Biochemist: The target is a HEPN domain-containing protein from Halomonas, possibly just one domain of it: MKQEDLQKLSEAILDMDSEAAYRSAISRSYYSAFHAIRELTSDAILDKAPQGSHAVLTAKLESQYGKAIAKHFHKMKRARNSADYDLHKTFFRKDATRMFSDRRFLLDQVAVVHKDLKDNKEEG

The starting binder is a nanobody, numbered sequentially along its chain: DVQLQASGGGSVQAGGSLRLSCVASQNIVEDYPMGWYRQVPGSQRERVALIGSGYIEYAGSVEGRFTISRDNAKNSIYLQMNNLKPEDSAVYYCRALTYPGYWGQGTQVTVSS

Computed backbone of the complex, before any changes:
Amino acid sequence: MKQEDLQKLSEAILDMDSEAAYRSAISRSYYSAFHAIRELTSDAILDKAPQGSHAVLTAKLESQYGKAIAKHFHKMKRARNSADYDLHKTFFRKDATRMFSDRRFLLDQVAVVHKDLKDNKEEG
Amino acid sequence: DVQLQASGGGSVQAGGSLRLSCVASQNIVEDYPMGWYRQVPGSQRERVALIGSGYIEYAGSVEGRFTISRDNAKNSIYLQMNNLKPEDSAVYYCRALTYPGYWGQGTQVTVSS
Repeated sequence: MKQEDLQKLSEAILDMDSEAAYRSAISRSYYSAFHAIRELTSDAILDKAPQGSHAVLTAKLESQYGKAIAKHFHKMKRARNSADYDLHKTFFRKDATRMFSDRRFLLDQVAVVHKDLKDNKEEG
Repeated sequence: DVQLQASGGGSVQAGGSLRLSCVASQNIVEDYPMGWYRQVPGSQRERVALIGSGYIEYAGSVEGRFTISRDNAKNSIYLQMNNLKPEDSAVYYCRALTYPGYWGQGTQVTVSS
């Protein structure tokens, strides 16, 4: 199973168009991003530390990809926590589509930095 | 939109020094990796130096001679180039590693034998 399969599931769940579906779509989309980042940060060219939890992954992102990317990823994690655990908060379809946009933004930012680091790592 | 302004290029004799500066129009220097790149006509741009949150990297050809630094308060990065060689002659560019990416205008460095 690929991380993109989680995003496809998230998009399909969203079509059920209920608050439970919005919360579930947020969660699946976050974990799609989580696994994409985990895979990228485990590249032997870029990383010798073991893969781990959100906190470890956030620290890797900050160290290798910059503070803004790490802050963005942490904000996504907080939104997923709220969707998973805060039953008193109301979620709307737009909260799920915001997570989809946040995932795309994160992956685009990481890809720019990752490509540059990979292309130039042999000299560094 | 982010704009990057590179300056400090010029002509020097081999063994000389130059200091390049790059000022960002927005406060991005602290939050994103920043780099210096160079290009000779007919070649691809190559990374010379990169500064991130927890690291600095140099191309092997400039190691020990060039120093990248940043001043977060001035939204600027710098490249101190010492012991310049004719092969260092190129247009030097600064870059913020963001998506979409932003390049500075280049500054010409010419090193005479």

Where do they meet?

Structural biologist: On a mostly helical surface spanning target residues Glu62 to Lys71 and Phe105 to Lys121. Hydrophobic Val112, Val113 and Leu117 lie among charged residues such as Lys67 and Asp116. Every structure and every gain, loss or tie here is a computational estimate, not a measurement.

Biochemist: Each trial mutates the incumbent, the best binder so far. The first combines Pro33→Tyr in CDR1, where proline touches target Tyr65 and Val113, with Leu97→Phe in CDR3, where leucine touches Val113 and Asp116. Is predicted binding better or worse?

Structural biologist: Worse, with no reliable pose. Two aromatic rings may crowd the surface around Val113, but neither can be blamed alone.

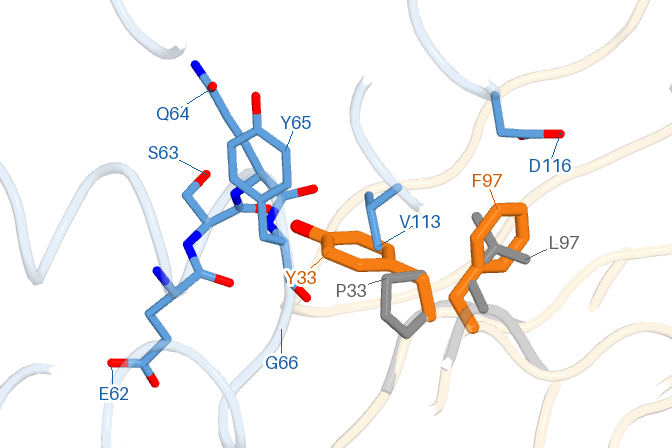
Pro33→Tyr and Leu97→Phe overlaid on the incumbent's pose near Tyr65, Val113 and Asp116, with old side chains gray, new ones orange and target residues blue. The close-ups each come from a single predicted structure, whose polar contacts are dashed; the discussion ignores those that don't recur across predictions.

Biochemist: Trial 2 pairs Tyr55→Ser in CDR2 with Tyr99→Ile in CDR3. Tyr55 lies against target Ser63, Gln64 and Leu117, hydrogen-bonding to Gln64's backbone; Tyr99 lies against Asp108, Gln109 and Val112. Would the pair bind any differently?

Structural biologist: Yes, more weakly in the prediction, and the pose is uncertain. Losing both rings may remove too much contact.

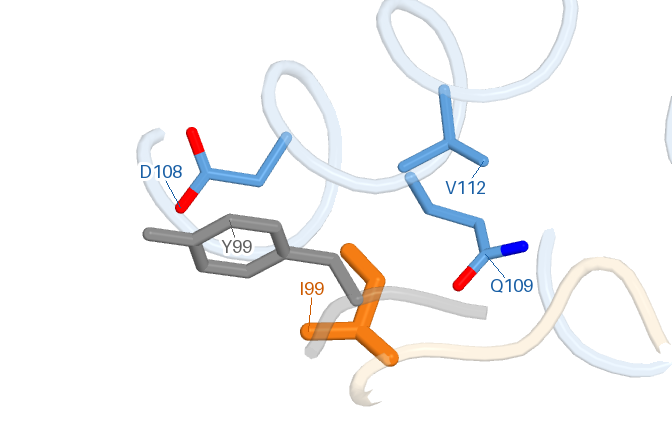
Tyr99→Ile beside target Asp108, Gln109 and Val112.

Biochemist: Trial 3 is Gly52→Ala, at a CDR2 position without steady target contact. Would I regret ordering it?

Structural biologist: No, predicted binding improves, making this the incumbent. The added methyl rests on target Gln64, perhaps filling a small gap, although binder Tyr55 loses its Ser63 contact and its hydrogen bond to Gln64.

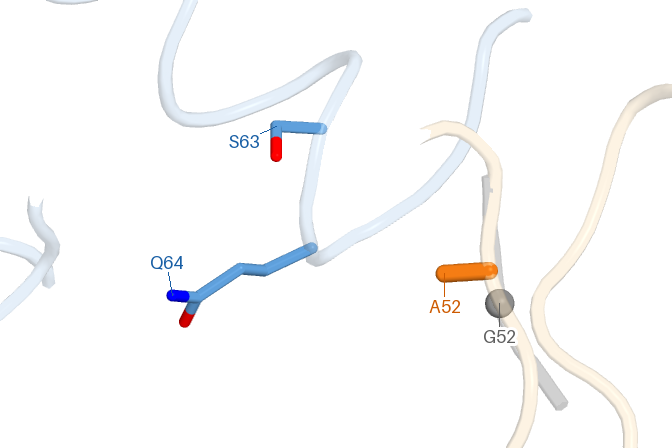
Gly52→Ala beside target Ser63 and Gln64.

Biochemist: In CDR1, Glu30 forms a salt bridge with target Lys67. Better or worse after Glu30→Arg in trial 4?

Structural biologist: Worse, the prediction says. Arginine only grazes Lys67, and replacing an attractive pair with two positive charges probably explains the loss.

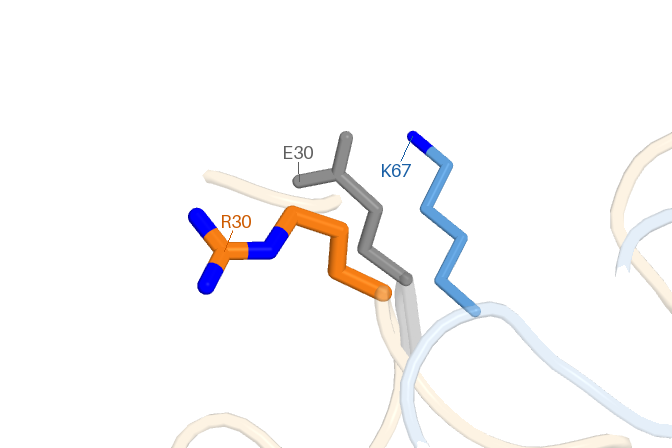
Glu30→Arg beside target Lys67.

Biochemist: Nearby, binder Tyr32 rests on target Ala68. Does trial 5, Tyr32→Lys, change binding?

Structural biologist: Yes, it is predicted to be far weaker, with no dependable pose. Lysine presumably covers that small nonpolar side chain poorly, and it brings positive charge toward target Lys67.

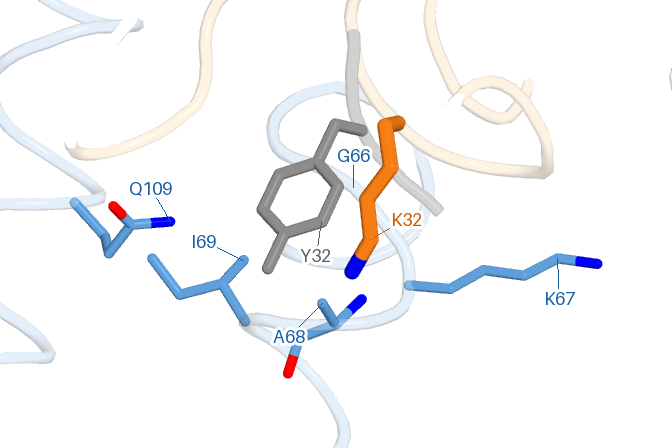
Tyr32→Lys overlaid on the incumbent's pose near target Lys67 and Ala68.

Biochemist: Trial 6 is Gly54→Leu in CDR2, where glycine makes a backbone-to-backbone hydrogen bond with target Ser63. Would I regret that one?

Structural biologist: Not really; predicted binding is about the same, so the incumbent stays. Leucine leans on Ser63, and binder Ser53 gains contact with target Glu62, without evident benefit.

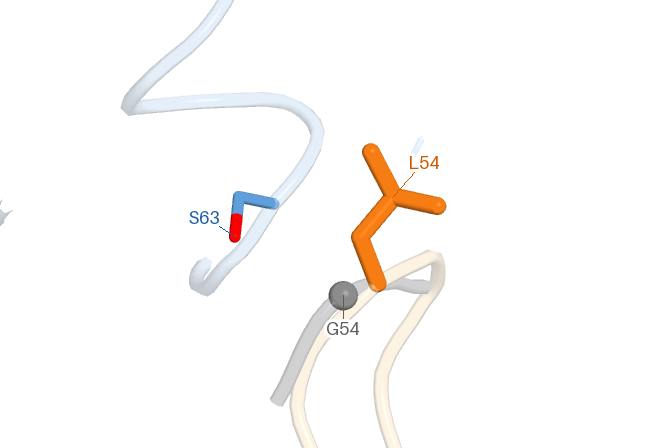
Gly54→Leu beside target Ser63.

Biochemist: Trial 7 is Tyr99→Leu. Besides touching target Asp108, Gln109 and Val112, that tyrosine hydrogen-bonds through its backbone to Gln109. Better or worse?

Structural biologist: Better, as modelled, and it becomes the incumbent. Leucine keeps all those interactions, so the ring seems dispensable. Binder Ser53 trades a hydrogen bond to target Glu62's backbone for packing against that residue. The contacts don't clearly explain the gain.

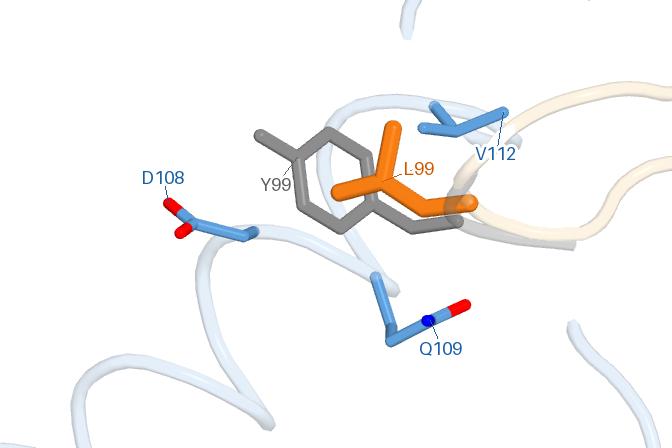
Tyr99→Leu beside target Asp108, Gln109 and Val112.

Biochemist: Trial 8 combines Ser53→Leu in CDR2 with Leu97→Phe. The serine touches target Glu62, and Leu97 touches Val113 and Asp116. Any difference in binding?

Structural biologist: Yes, it is computed to be far weaker, and the pose shifts. Leu53 reaches target Glu62, Gly66 and Lys67 and forms a backbone hydrogen bond with Ser63, while Phe97 meets Asp116 and Leu117. Despite new contacts elsewhere, CDR1 loses Glu30's packing on Lys67, Asp31's backbone bond to Ala68 and Pro33's contact with Val113. Either larger side chain could be displacing the binder.

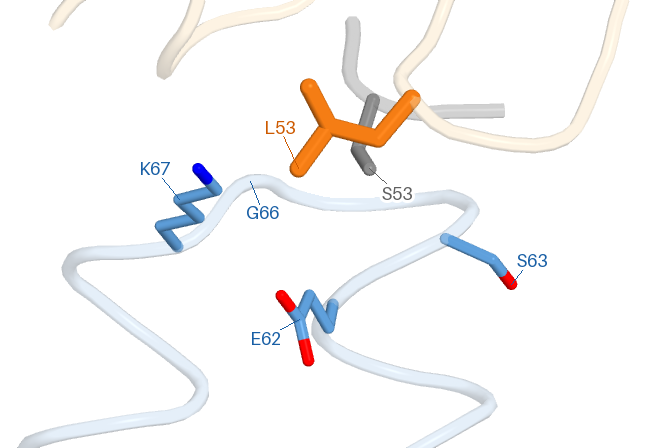
Ser53→Leu among target Glu62, Ser63, Gly66 and Lys67.

Biochemist: Trial 9 changes that same serine, against target Glu62, by itself: Ser53→Asp. Would I regret ordering it?

Structural biologist: Probably; predicted binding gets worse. Aspartate gains a salt bridge with target Lys67 but sits near negatively charged Glu62, and binder Gly54 loses a backbone hydrogen bond to Ser63. Those costs seem to outweigh the bridge.

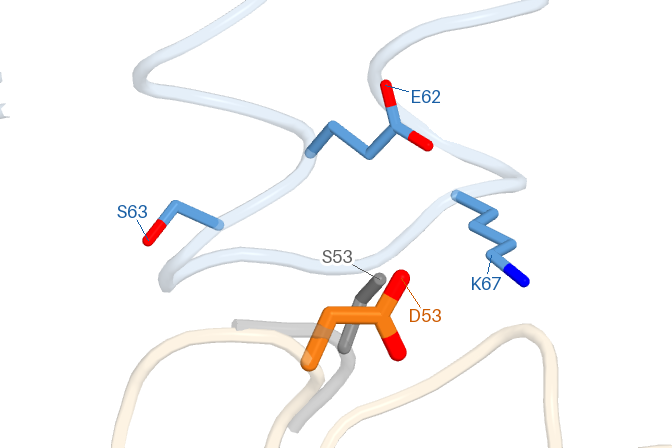
Ser53→Asp among target Glu62, Ser63 and Lys67.

Biochemist: Ala59, in CDR2, has no steady target contact. Better or worse after Ala59→Ile in trial 10?

Structural biologist: Worse, according to the prediction. Isoleucine just brushes target Asn120, while binder Arg47 loses a backbone hydrogen bond to that residue, possibly a poor exchange.

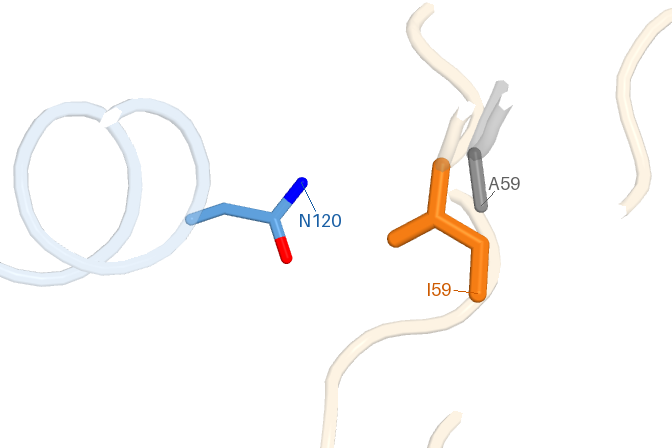
Ala59→Ile near target Asn120.

Biochemist: Trial 11 joins Tyr55→Ser with Arg95→Tyr in CDR3. Tyr55 now touches target Gln64 and Leu117, and Arg95 forms a salt bridge with Asp116. Would binding differ?

Structural biologist: Yes, it is expected to be far weaker, and no trustworthy pose emerges. Tyrosine cannot replace arginine's charge at Asp116, a plausible cause, though the mutations aren't separated.

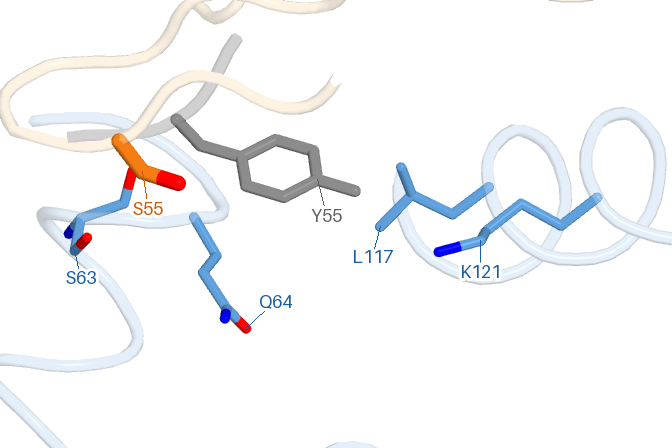
Tyr55→Ser near target Ser63, Gln64 and Leu117.

Biochemist: Trial 12 pairs Tyr55→Ser with Pro33→Ala. The tyrosine still touches target Gln64 and Leu117; the proline touches Tyr65, Gly66 and Val113. Would I regret this pair?

Structural biologist: No, predicted binding improves, and it takes over as incumbent. Ala33 keeps only Val113. Ser55 touches Gln64 and hydrogen-bonds to target Ser63's backbone through both side chain and backbone. Binder Ser53 returns from packing on Glu62 to bonding with its backbone, while Leu99 loses Val112.

Smaller residues may let CDR2 settle against the target's backbone, though neither mutation earns sole credit. Serine at 55 can evidently be accommodated, so its earlier partners may have driven those losses.

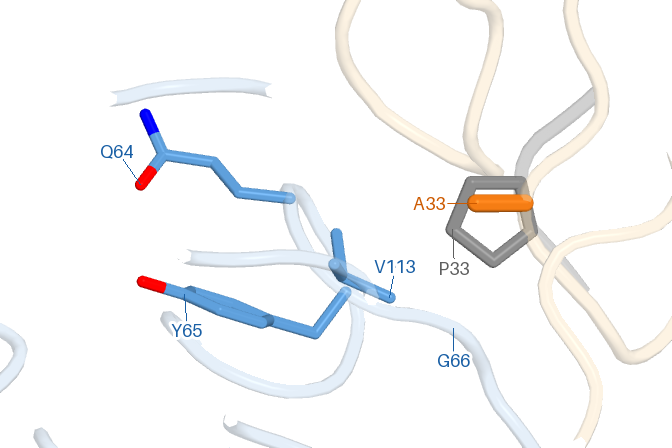
Pro33→Ala near target Tyr65, Gly66 and Val113.

Biochemist: Trial 13 makes Leu50→Ile and Glu57→Ile in CDR2. Leu50 rests on target Leu117, which Glu57 only skims. Better or worse?

Structural biologist: Better in the prediction, so both are carried forward. Both isoleucines contact Leu117, and Ile50 also reaches Asp116. Binder Arg47 gains a hydrogen bond to Asp116's backbone, while Leu97 loses contact with Asp116 and Leu99 with Gln109. Better hydrophobic cover for Leu117 is a likely reason.

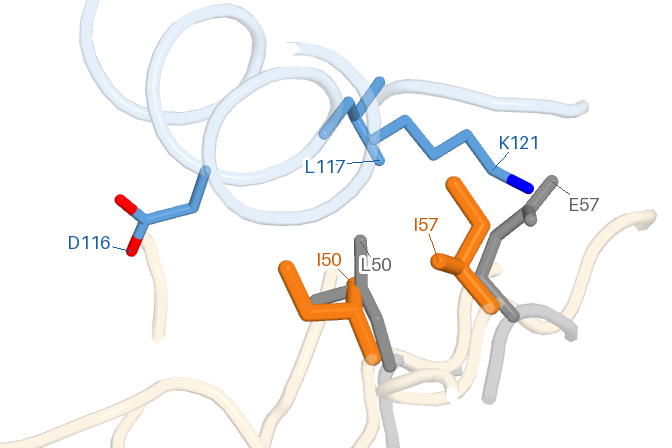
Leu50→Ile and Glu57→Ile near target Asp116, Leu117 and Lys121.

Biochemist: Trial 14 combines Ile57→Thr, at that Leu117 contact, with Ala59→Ile, where alanine still has no steady partner. Does binding change?

Structural biologist: No, it is predicted to be essentially the same, and the incumbent stands. Thr57 hardly reaches target Leu117, Ile59 makes no lasting contact, and binder Leu99 regains Gln109. Close packing from position 57 may be dispensable.

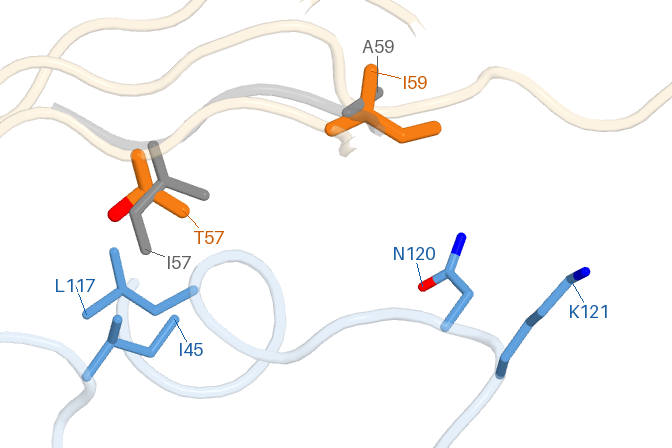
Ile57→Thr and Ala59→Ile near target Leu117, Asn120 and Lys121.

Biochemist: Trial 15 makes Ala59→Ile alone, at that same noncontacting position. Would I regret it?

Structural biologist: Not really; predicted binding is about level, so Ala59 stays. Isoleucine again finds no steady partner. Its earlier penalty apparently depends on the surrounding design, and this tie suggests it isn't hiding a large cost from Thr57.

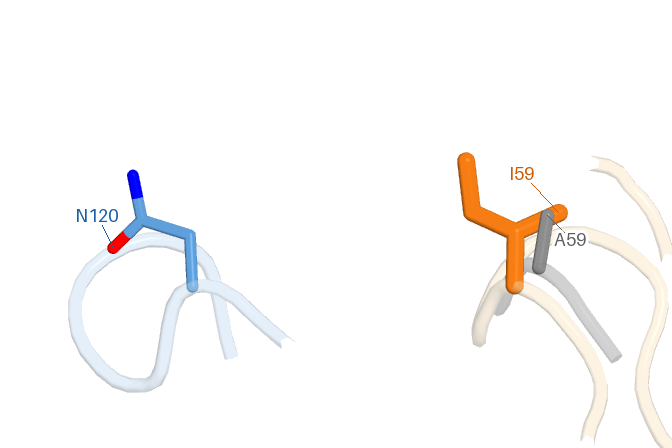
Ala59→Ile near target Asn120.

Biochemist: Binder Ser53 now hydrogen-bonds to target Glu62's backbone and touches Lys67. Better or worse after Ser53→Asp in trial 16?

Structural biologist: Far worse, as computed, with no convincing pose. Aspartate cannot donate serine's side-chain hydrogen bond, and repulsion from Glu62 would fit both aspartate trials.

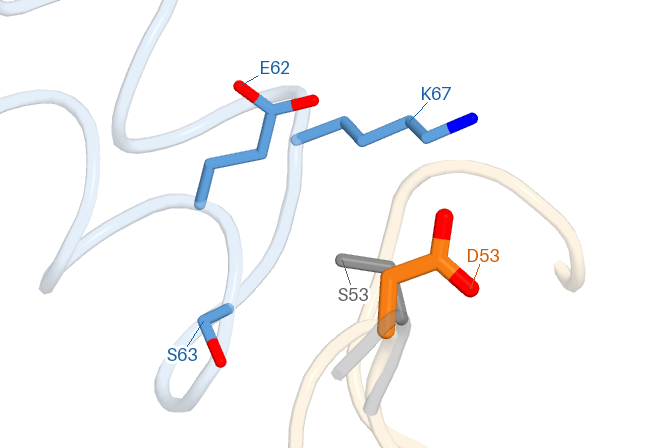
Ser53→Asp overlaid on the incumbent's pose near target Glu62, Ser63 and Lys67.

Biochemist: Which design comes out best overall?

Structural biologist: The one from trial 13, carrying Pro33→Ala, Leu50→Ile, Gly52→Ala, Tyr55→Ser, Glu57→Ile and Tyr99→Leu. It is predicted to bind far better than the start, with a confidently modelled interface: DVQLQASGGGSVQAGGSLRLSCVASQNIVEDYAMGWYRQVPGSQRERVAIIASGSIIYAGSVEGRFTISRDNAKNSIYLQMNNLKPEDSAVYYCRALTLPGYWGQGTQVTVSS

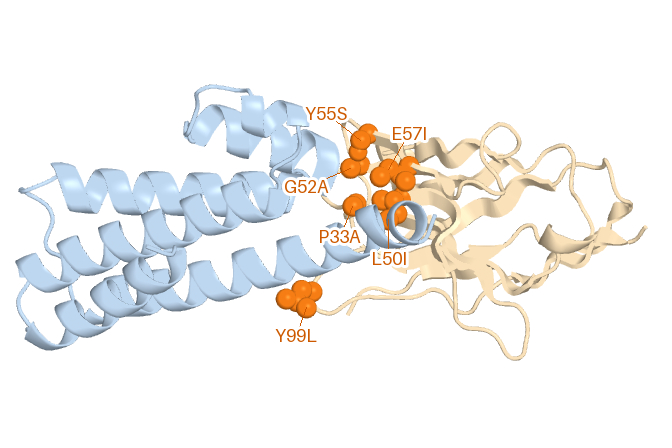
The whole final complex, with the target pale blue, the binder pale orange and side chains that differ from the start as orange spheres.

Biochemist: So what does this target want from a binder?

Structural biologist: The predictions favor small CDR2 residues along target Glu62 to Gln64: Ala52 for packing, with Ser53, Gly54 and Ser55 supplying hydrogen bonds. In CDR1 they favor acidic Glu30 opposite target Lys67 and aromatic Tyr32 over Ala68, with Asp31's backbone bonding to both target residues. Target Asp116 is held by binder Arg95's positive charge and by hydrogen bonds from framework Tyr37 and Arg47.

Aliphatic side chains suit the rest: Ala33 and Leu97 on target Val113, Ile50 and Ile57 on Leu117, and Leu99, which ends up against Phe105 and Asp108. Position 57 appears to tolerate threonine, and added bulk at 54 or 59 brings no predicted gain.

The predictions argue against positive charge at binder positions 30 and 32, and against aspartate at 53. Aromatics at 33 or 97, leucine at 53, tyrosine at 95 and isoleucine at 99 also warrant caution, although that evidence comes only from paired mutations.